Nanobody substitutions against a Shewanella DUF469 family protein

The site on this DUF469 family protein from Shewanella poses a mixed chemical problem. Its strands present small and aliphatic residues, while the neighboring loops carry aromatic groups and charges of both signs. A binder has to cover the nonpolar surface without leaving buried polar groups short of partners.

Target sequence: MAQYYACKKSLIVTFRRKVMKLDKIDNKSKRLRKKLYLGEFAVFGFQLQCQLSCTTDSQYDAFTDELFVFLEAQQLCTVCGASKGRCDAIVLPEARYGAPEASAIAALKTWLENHSMVSEPMLGELQDLTYDEFEVV

Starting nanobody: QVQLQESGGGLVQAGGSLRLSCAASGTLDSSDNIGWYRQAPGKQREWVAGIYLFGLTRYADFVKGRFTISRDNAKNTVFLQMNSLKPEDTAVYYCNRLLFLSKEAGEPWGKGTQVTVSS

The two are predicted to dock like this:
């Protein structure tokens, strides 16, 4: 069965609109820019992919719990799926706006590289979570 | 666990349209990745379309703009609108949870809904 995990902060409800052209941002009020995640109110995240040596549901649950704890310490959160020997995720700030800090991204990379159940960790480029397209594999 | 059930199939002439429904037994949210697959007799099950977080949609190349996947959270249902149907679209259509941002489906599969397109 496919398993989906999300941290307590959900940005998914707020990112339903993906068609607004960014070139019209100068004509929007501050309130509208906040609502539409435009300009200084953009939110950025990145895709994370890795292989997992997990074989049981409780091992997947343990991995995702550990990941959530680590991310929270870095003021990050995630929406992820962990099953069938892999983890696919989007990592994003706990804050409503902004981007993950470079130091937090580096710390996550190191944490994944040192995790006994993880192999082949790949972190994607930062992407605008509202207006950029994500890879589907 | 949310269970998914397919409906809306039937017999239709080439060029016609059908709308398939994938009804969930519980609440779907925008983080649920839901996809449609199809299987014709003697063929492998193949991915048709997926709807992902942030309203992202993806389609198999053979769709060529003829099908539209959508989600109605108030009805806990994902739809596949199928237009300009061709005889080669004849298959049993299934919906399923997708792995996160993936074309790969989970288990188990439902019974599906039969679509038959006559020439």
């Amino acid at each position: 069965m496919a398993q989906y995990y999300a941290c307590k902060k959900s940005l998914i409800v707020t990112f339903r609109r993906k068609v607004m052209k960014l070139d019209k941002i100068d004509n929007k009020s501050k309130r509208l820019r906040k609502k539409l995640y435009l300009g200084e109110f953009a939110v950025f995240g990145f895709q994370l992919q890795c292989q997992l040596s997990c074989t049981t549901d409780s091992q997947y649950d343990a991995f995702t719990d550990e990941l959530f704890v680590f991310l929270e310490a870095q003021q990050l959160c995630t929406v992820c799926g962990a099953s069938k020997g892999r983890c696919d995720a989007i990592v994003l700030p706990e804050a409503r706006y902004g981007a993950p800090e470079a130091s937090a991204i580096a710390a996550l990379k190191t944490w994944l590289e040192n995790h006994s159940m993880v192999s082949e960790p790949m972190l994607g480029e930062l992407q605008d979570l509202t207006y950029d397209e994500f890879e589907v594999v | 666990q949310v269970q998914l059930q397919e409906s809306g199939g039937g017999l239709v002439q080439a060029g016609g349209s059908l709308r398939l429904s994938c009804a969930a037994s519980g609440t779907l949210d925008s983080s649920d990745n839901i996809g449609w697959y199809r299987q014709a007799p003697g063929k492998q099950r193949e991915w048709v379309a997926g709807i992902y977080l942030f309203g992202l949609t993806r389609y198999a190349d053979f769709v060529k703009g003829r099908f539209t996947i959508s989600r109605d959270n108030a009805k806990n249902t994902v739809f596949l609108q199928m237009n300009s149907l061709k005889p080669e679209d004849t298959a049993v259509y299934y919906c399923n949870r997708l792995l996160f941002l993936s074309k790969e489906a989970g288990e188990p599969w439902g019974k599906g809904t039969q679509v038959t397109v006559s020439s």

No experimental data stand behind these structures or binding outcomes; all are computed predictions. Numbering is sequential along each chain and follows no antibody scheme. Each step modifies the template, meaning the best design so far.

Step 1 introduces Y52→G, F54→W and L98→M into the starting nanobody. In CDR2, Y52 rests on target V136 and F54 on target F15, while the backbone of CDR3 residue L98 hydrogen-bonds to target Y4. Following these substitutions, the nanobody is predicted to bind far less tightly. No reliable placement emerges. Glycine removes a packing surface and tryptophan needs extra room, so either could be responsible.

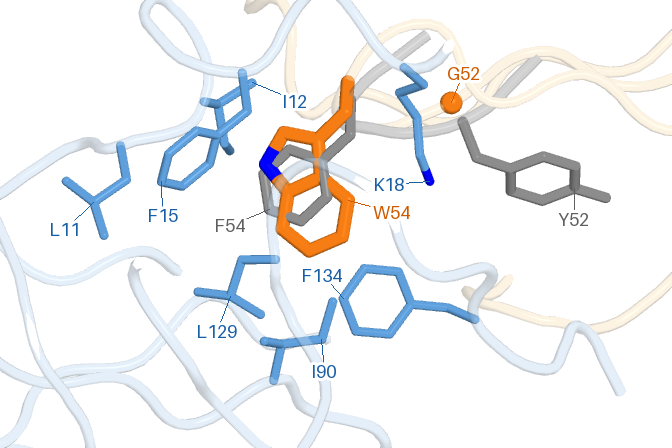
F54→W and Y52→G on the template's pose near target F15, I90 and F134, with old side chains gray, new ones orange and target residues blue. The close-ups each come from a single predicted structure, whose polar contacts are dashed; the description keeps to bonds found in a majority of the models.

Step 2 makes F100→G, L101→F and E104→V in CDR3. F100 covers target Y4, V79, C80, G81, D88 and A89. L101 touches target I90 and pairs backbones with target V137, and E104 forms salt bridges to target K84 and R86. The predicted effect on binding is strongly unfavorable. The new contacts are uncertain, but losing the ring that spans the strands is a plausible cause.

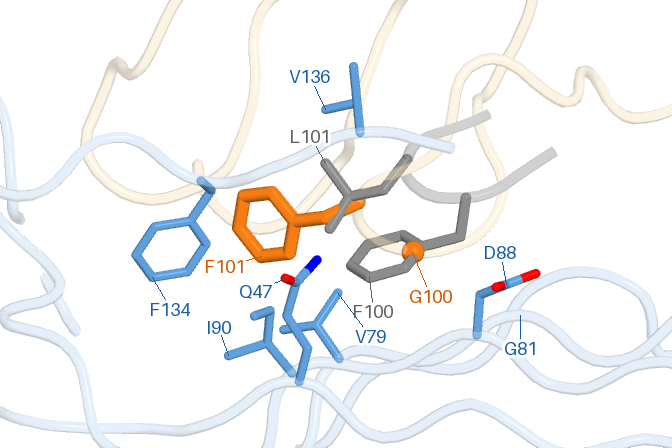
F100→G and L101→F beside target V79, G81, D88 and I90.

Step 3 combines T57→R, K103→P and E104→V. T57 in CDR2 has no consistent partner, K103 shares a backbone hydrogen bond with target V137, and E104 pairs with target K84 and R86. If these are introduced, binding is expected to weaken sharply. The complex has no dependable geometry. Proline lacks an amide hydrogen and may disturb the backbone pairing, and valine cannot form salt bridges.

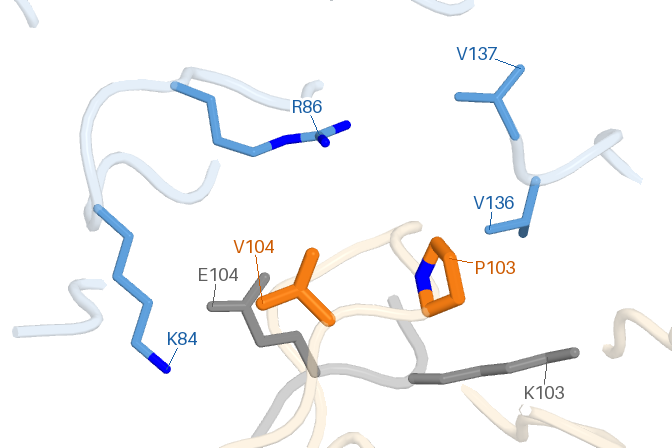
K103→P and E104→V with target K84, R86 and V137.

Step 4 tries N33→L, R97→I and S102→D. N33 in CDR1 lies against target Y4 and bonds to it through its backbone, and R97 in CDR3 grazes the same tyrosine. S102 hydrogen-bonds to target R86 and touches target V137. Following these changes, predicted binding is much weaker. Aspartate might seem suited to the nearby arginine, but without a trustworthy pose the contacts do not explain the result.

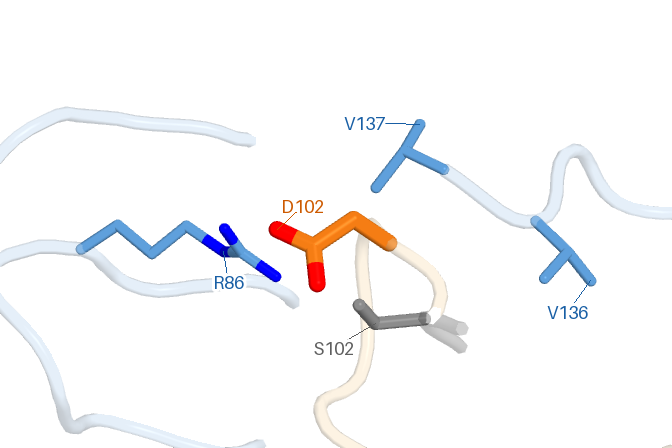
S102→D on the template's pose, near target R86, V136 and V137.

Step 5 brings S31→T, F100→Y and L101→F. S31 in CDR1 brushes target Y4, F100 covers the strands around target G81, and L101 meets target I90. The computed effect is strongly unfavorable, and the nanobody's position is unresolved. A snug fit may leave no room for an added hydroxyl at 100 or a ring at 101.

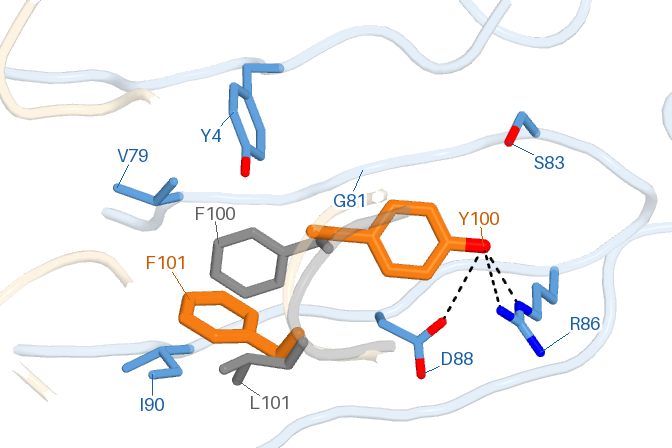
F100→Y and L101→F among target Y4, G81, D88 and I90.

Step 6 pairs R58→V with R97→Y. R58 in CDR2 forms a salt bridge to target E133, hydrogen-bonds to the backbone of target F134 and leans on target V136; R97 skims target Y4. With this pair, binding is expected to stay about the same, and the template is retained. The pose shifts: V58 keeps only target V136, and Y97 has no steady partner. Binder W47, F54 and L56 gain target V136, V79 and F134 respectively, while binder L53 and F54 leave target I90 and F15. New nonpolar packing may offset the lost polar bonds.

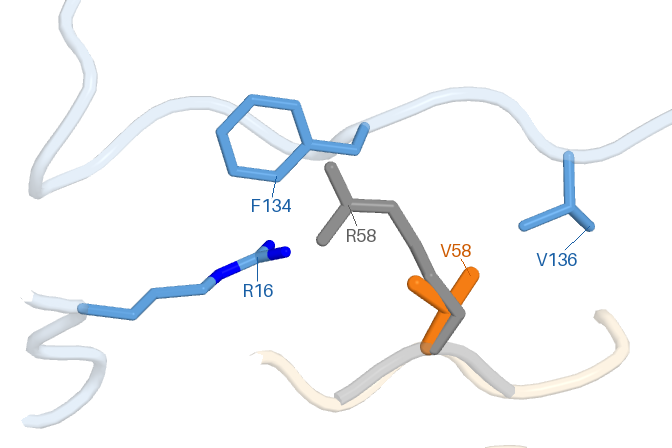
R58→V near target R16, F134 and V136, with the old binder laid onto the new pose.

Step 7 makes S30→F in CDR1 with Y52→F and L53→V in CDR2. S30 just reaches target I12, Y52 rests on target V136, and L53 on target I90. Following these substitutions, the nanobody is predicted to bind more tightly, and it becomes the template. F30 lightly contacts target Y5, V13 and V79, F52 keeps target V136, and V53 only grazes target V79 and I90. Target Y4 loses its packing with binder N33 and its bond to binder L98, and binder L99 leaves target A2. Binder F54 now sits against target I90, L129 and F134. Better seating of that ring may explain the gain, though no single substitution can be credited.

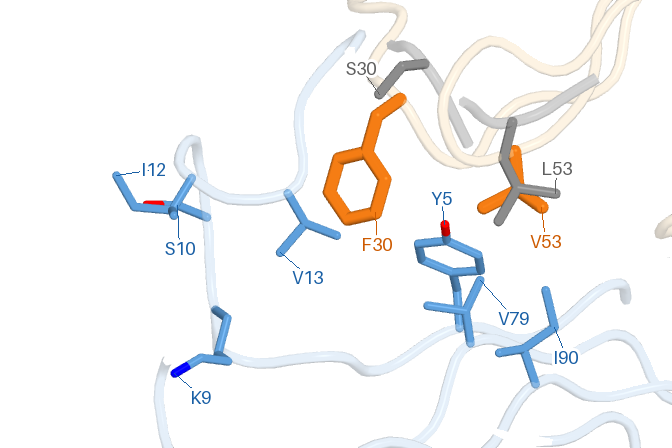
S30→F and L53→V with target Y5, I12, V13, V79 and I90.

Step 8 introduces F54→L, F100→I and S102→N. F54 occupies that nonpolar cluster, F100 spans target V79 to G81 and D88 to I90, and S102 now only brushes target R86, V136 and V137. The predicted effect is strongly unfavorable, with no convincing bound arrangement. Both replacements for phenylalanine are hydrophobic, which suggests that ring shape also matters.

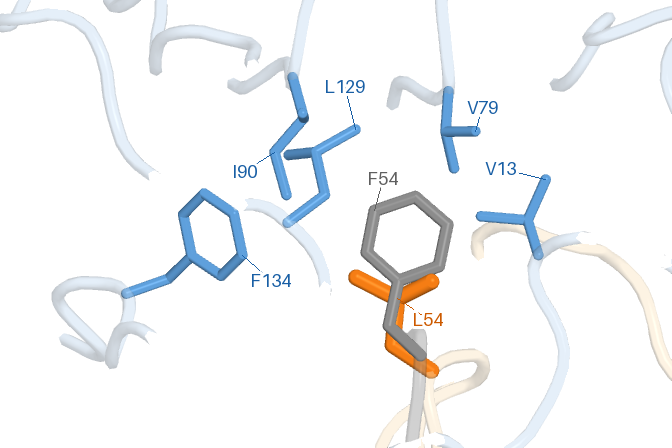
F54→L on the template's pose, facing target I90, L129 and F134.

Step 9 combines S31→D, F54→N and F100→L. S31 lightly touches target V79, while the two rings hold the cluster and the strand face. If these are introduced, modelled binding weakens greatly. No pose is well supported. Asparagine would put a polar amide among nonpolar groups, and leucine would probably cover less of the strands.

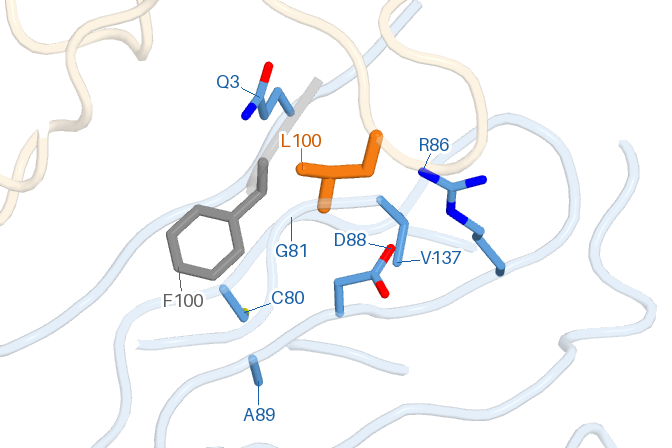
F100→L on the template's pose, over target C80, G81, D88 and A89.

Step 10 makes L56→F and S102→T. L56 in CDR2 contacts target R17 and F134, and S102 sits loosely by target R86, V136 and V137. Following this pair, predicted binding is tighter, and both substitutions join the template. F56 lies across target E133, F134 and V136, and T102 settles against target V137. Binder R58, F100 and L101 add packing with target E133, Y4 and Q47 respectively. The ring and the extra methyl group probably fit the target's C-terminal tail more closely.

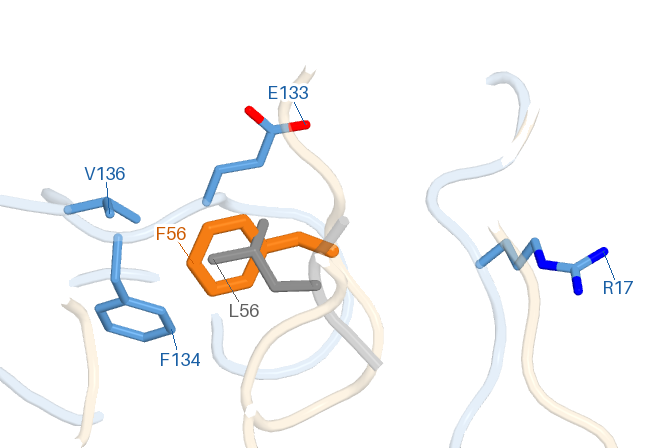
L56→F beside target R17, E133, F134 and V136.

Step 11 pairs F54→A with F100→I. F54 contacts target I90, L129 and F134; F100 covers the strands and meets target Y4 through both packing and a backbone hydrogen bond. The computed effect on binding is strongly unfavorable. The variant cannot be placed reliably, perhaps because both nonpolar patches are left underfilled.

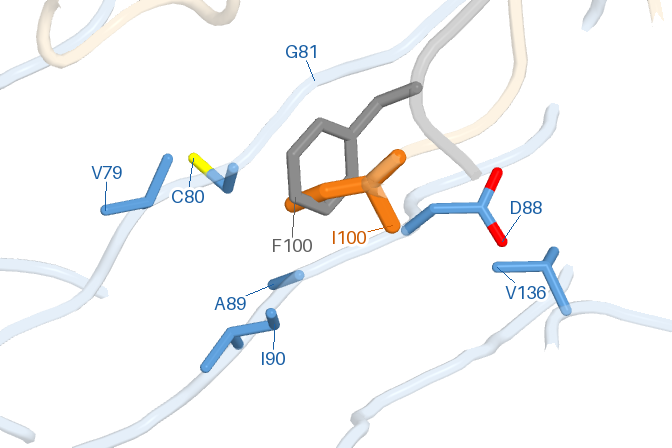
F100→I with target V79, G81, D88 and A89.

Step 12 tries S31→D and L98→R. S31 grazes target V79, and in this template the L98 backbone again bonds to target Y4. With these two charges added, binding is expected to fall steeply. The resulting contacts are unclear. Aspartate may be costly to bury beside valine, or arginine may disturb the base of CDR3.

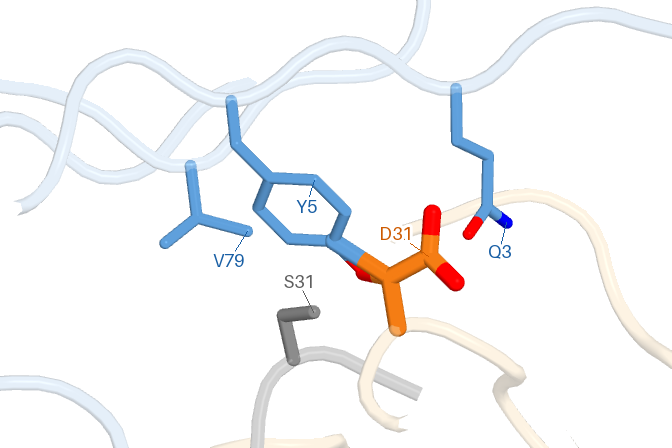
S31→D near target Q3, Y5 and V79.

Step 13 makes F30→S and F54→S. F30 now rests on target V79, and F54 on target I90, L129 and F134. Following these substitutions, the nanobody is predicted to bind far less tightly. It has no well-defined pose, plausibly because serine cannot replace the nonpolar surface of one or both rings.

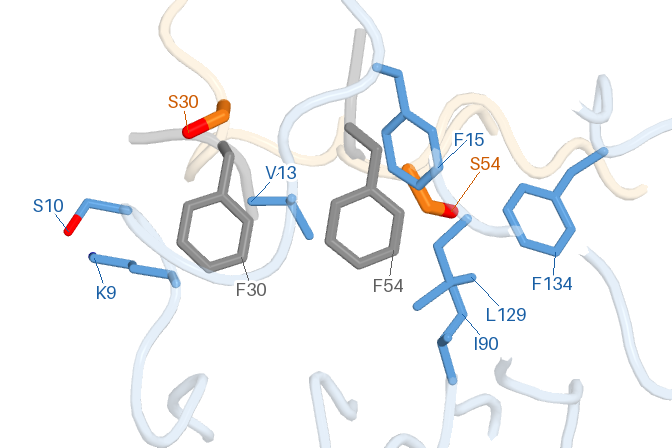
F54→S and F30→S with target V13, I90, L129 and F134.

Step 14 brings F54→M, F100→W and E104→V. The two phenylalanines hold the cluster and the strands, and E104 lies against target K84 in a salt bridge. The predicted effect is strongly unfavorable, and the interface is unresolved. Flexible methionine, an oversized indole and the lost charge could each contribute.

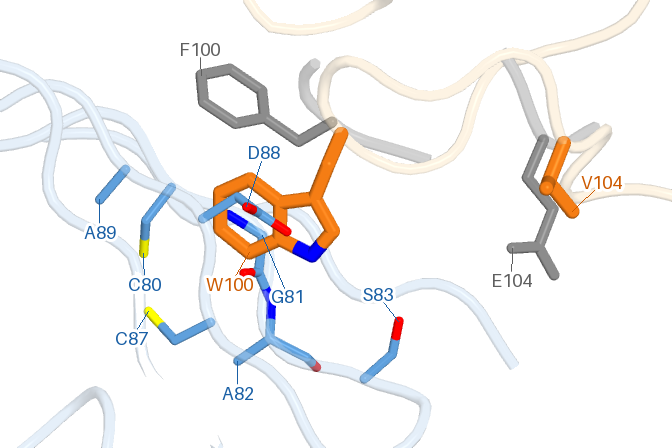
F100→W and E104→V on the template's pose, near target G81, S83 and D88.

Step 15 combines F30→M, L101→W and T102→I. F30 touches target V79 and T102 touches target V137. L101 contacts target Q47 and I90 while pairing backbones with V137. If these are introduced, binding is expected to weaken greatly. No credible placement results. Bulkier side chains at 101 and 102 may pry CDR3 from the target's tail.

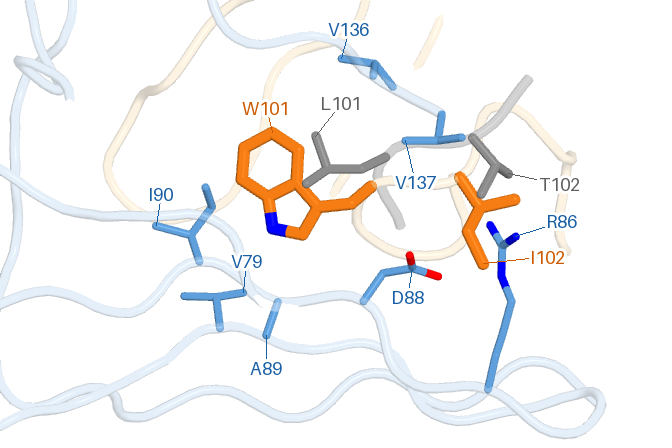
L101→W and T102→I among target I90, V136 and V137.

Step 16 restores two starting residues with F30→S and T102→S, at positions contacting target V79 and V137 respectively. Following these reversions, the nanobody is predicted to bind about as tightly as the template, which stays unchanged. S30 merely brushes target V13, and S102 target V136 and V137. Binder K103 and E104 lose packing with target V136 and K84. These contacts appear secondary, which points to F54→S as the main liability in step 13 and L56→F as the likelier source of the gain in step 10.

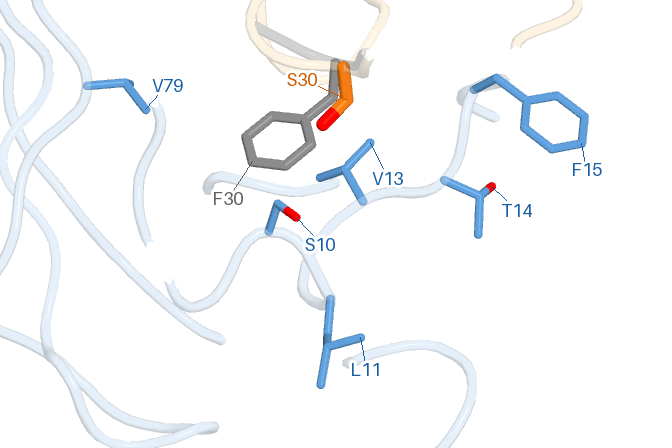
F30→S near target V13, F15 and V79.

Step 17 introduces F52→L, F56→Y and L99→F. F52 rests on target V136, and F56 on target E133, F134 and V136. L99 in CDR3 contacts target A2 and K84, and its backbone bonds to target Y4. The computed effect is strongly unfavorable. With no dependable structure the cause remains open, although less coverage at 52, a hydroxyl at 56 or crowding at 99 could each spoil the fit.

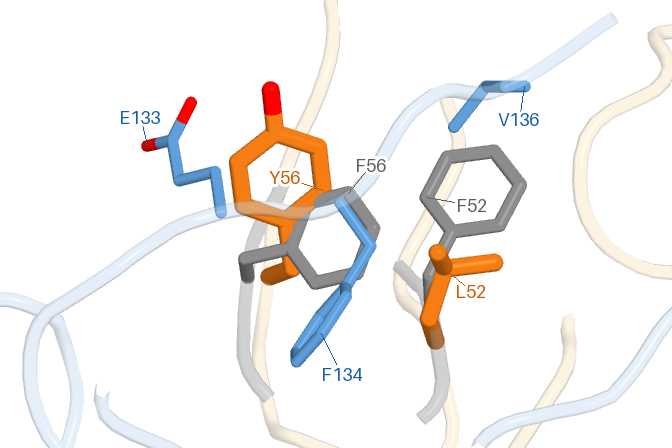
F56→Y and F52→L on the template's pose, beside target E133, F134 and V136.

The best design overall is the template from step 10, carrying S30→F, Y52→F, L53→V, L56→F and S102→T. It is predicted to bind far better than the starting nanobody, with moderate confidence in the modelled interface.

Final sequence: QVQLQESGGGLVQAGGSLRLSCAASGTLDFSDNIGWYRQAPGKQREWVAGIFVFGFTRYADFVKGRFTISRDNAKNTVFLQMNSLKPEDTAVYYCNRLLFLTKEAGEPWGKGTQVTVSS

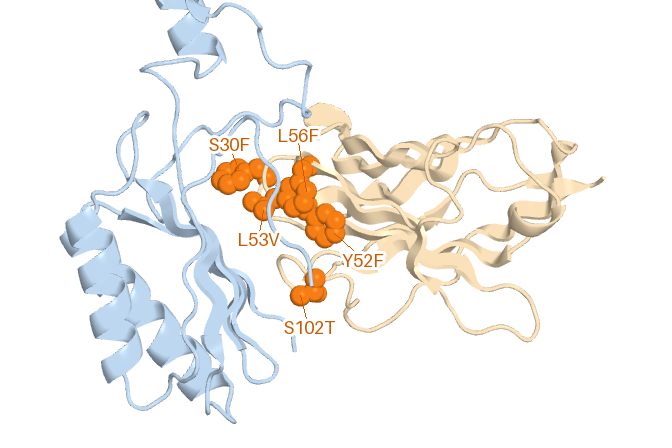
The whole final complex, with the target pale blue, the binder pale orange and side chains that differ from the start as orange spheres.

The predictions favor a binder built around two phenylalanines: F100 on the strand face around target G81, where the absent side chain should leave room for a flat ring, and F54 against target I90, L129 and F134. Every variant replacing either fares far worse, whether the replacement is small, aliphatic or another aromatic, although each also carries other substitutions. Along the target's tail, the predictions favor phenylalanine at binder 52 and 56, leucine at 101, and backbone hydrogen bonds from binder 101 and 103 to target V137. The backbone of binder 98 to 100 holds target Y4.

Binder 30 and 102 accept serine with little predicted change. The salt bridge from binder R58 to target E133 appears replaceable, at least in the starting design, whereas that from binder E104 to target K84 is never tested alone and is safer kept. On the evidence of combined substitutions, the predictions argue against large rings at binder 101, proline at 103, new charges at 31 and 98, and above all any departure from phenylalanine at 54 or 100.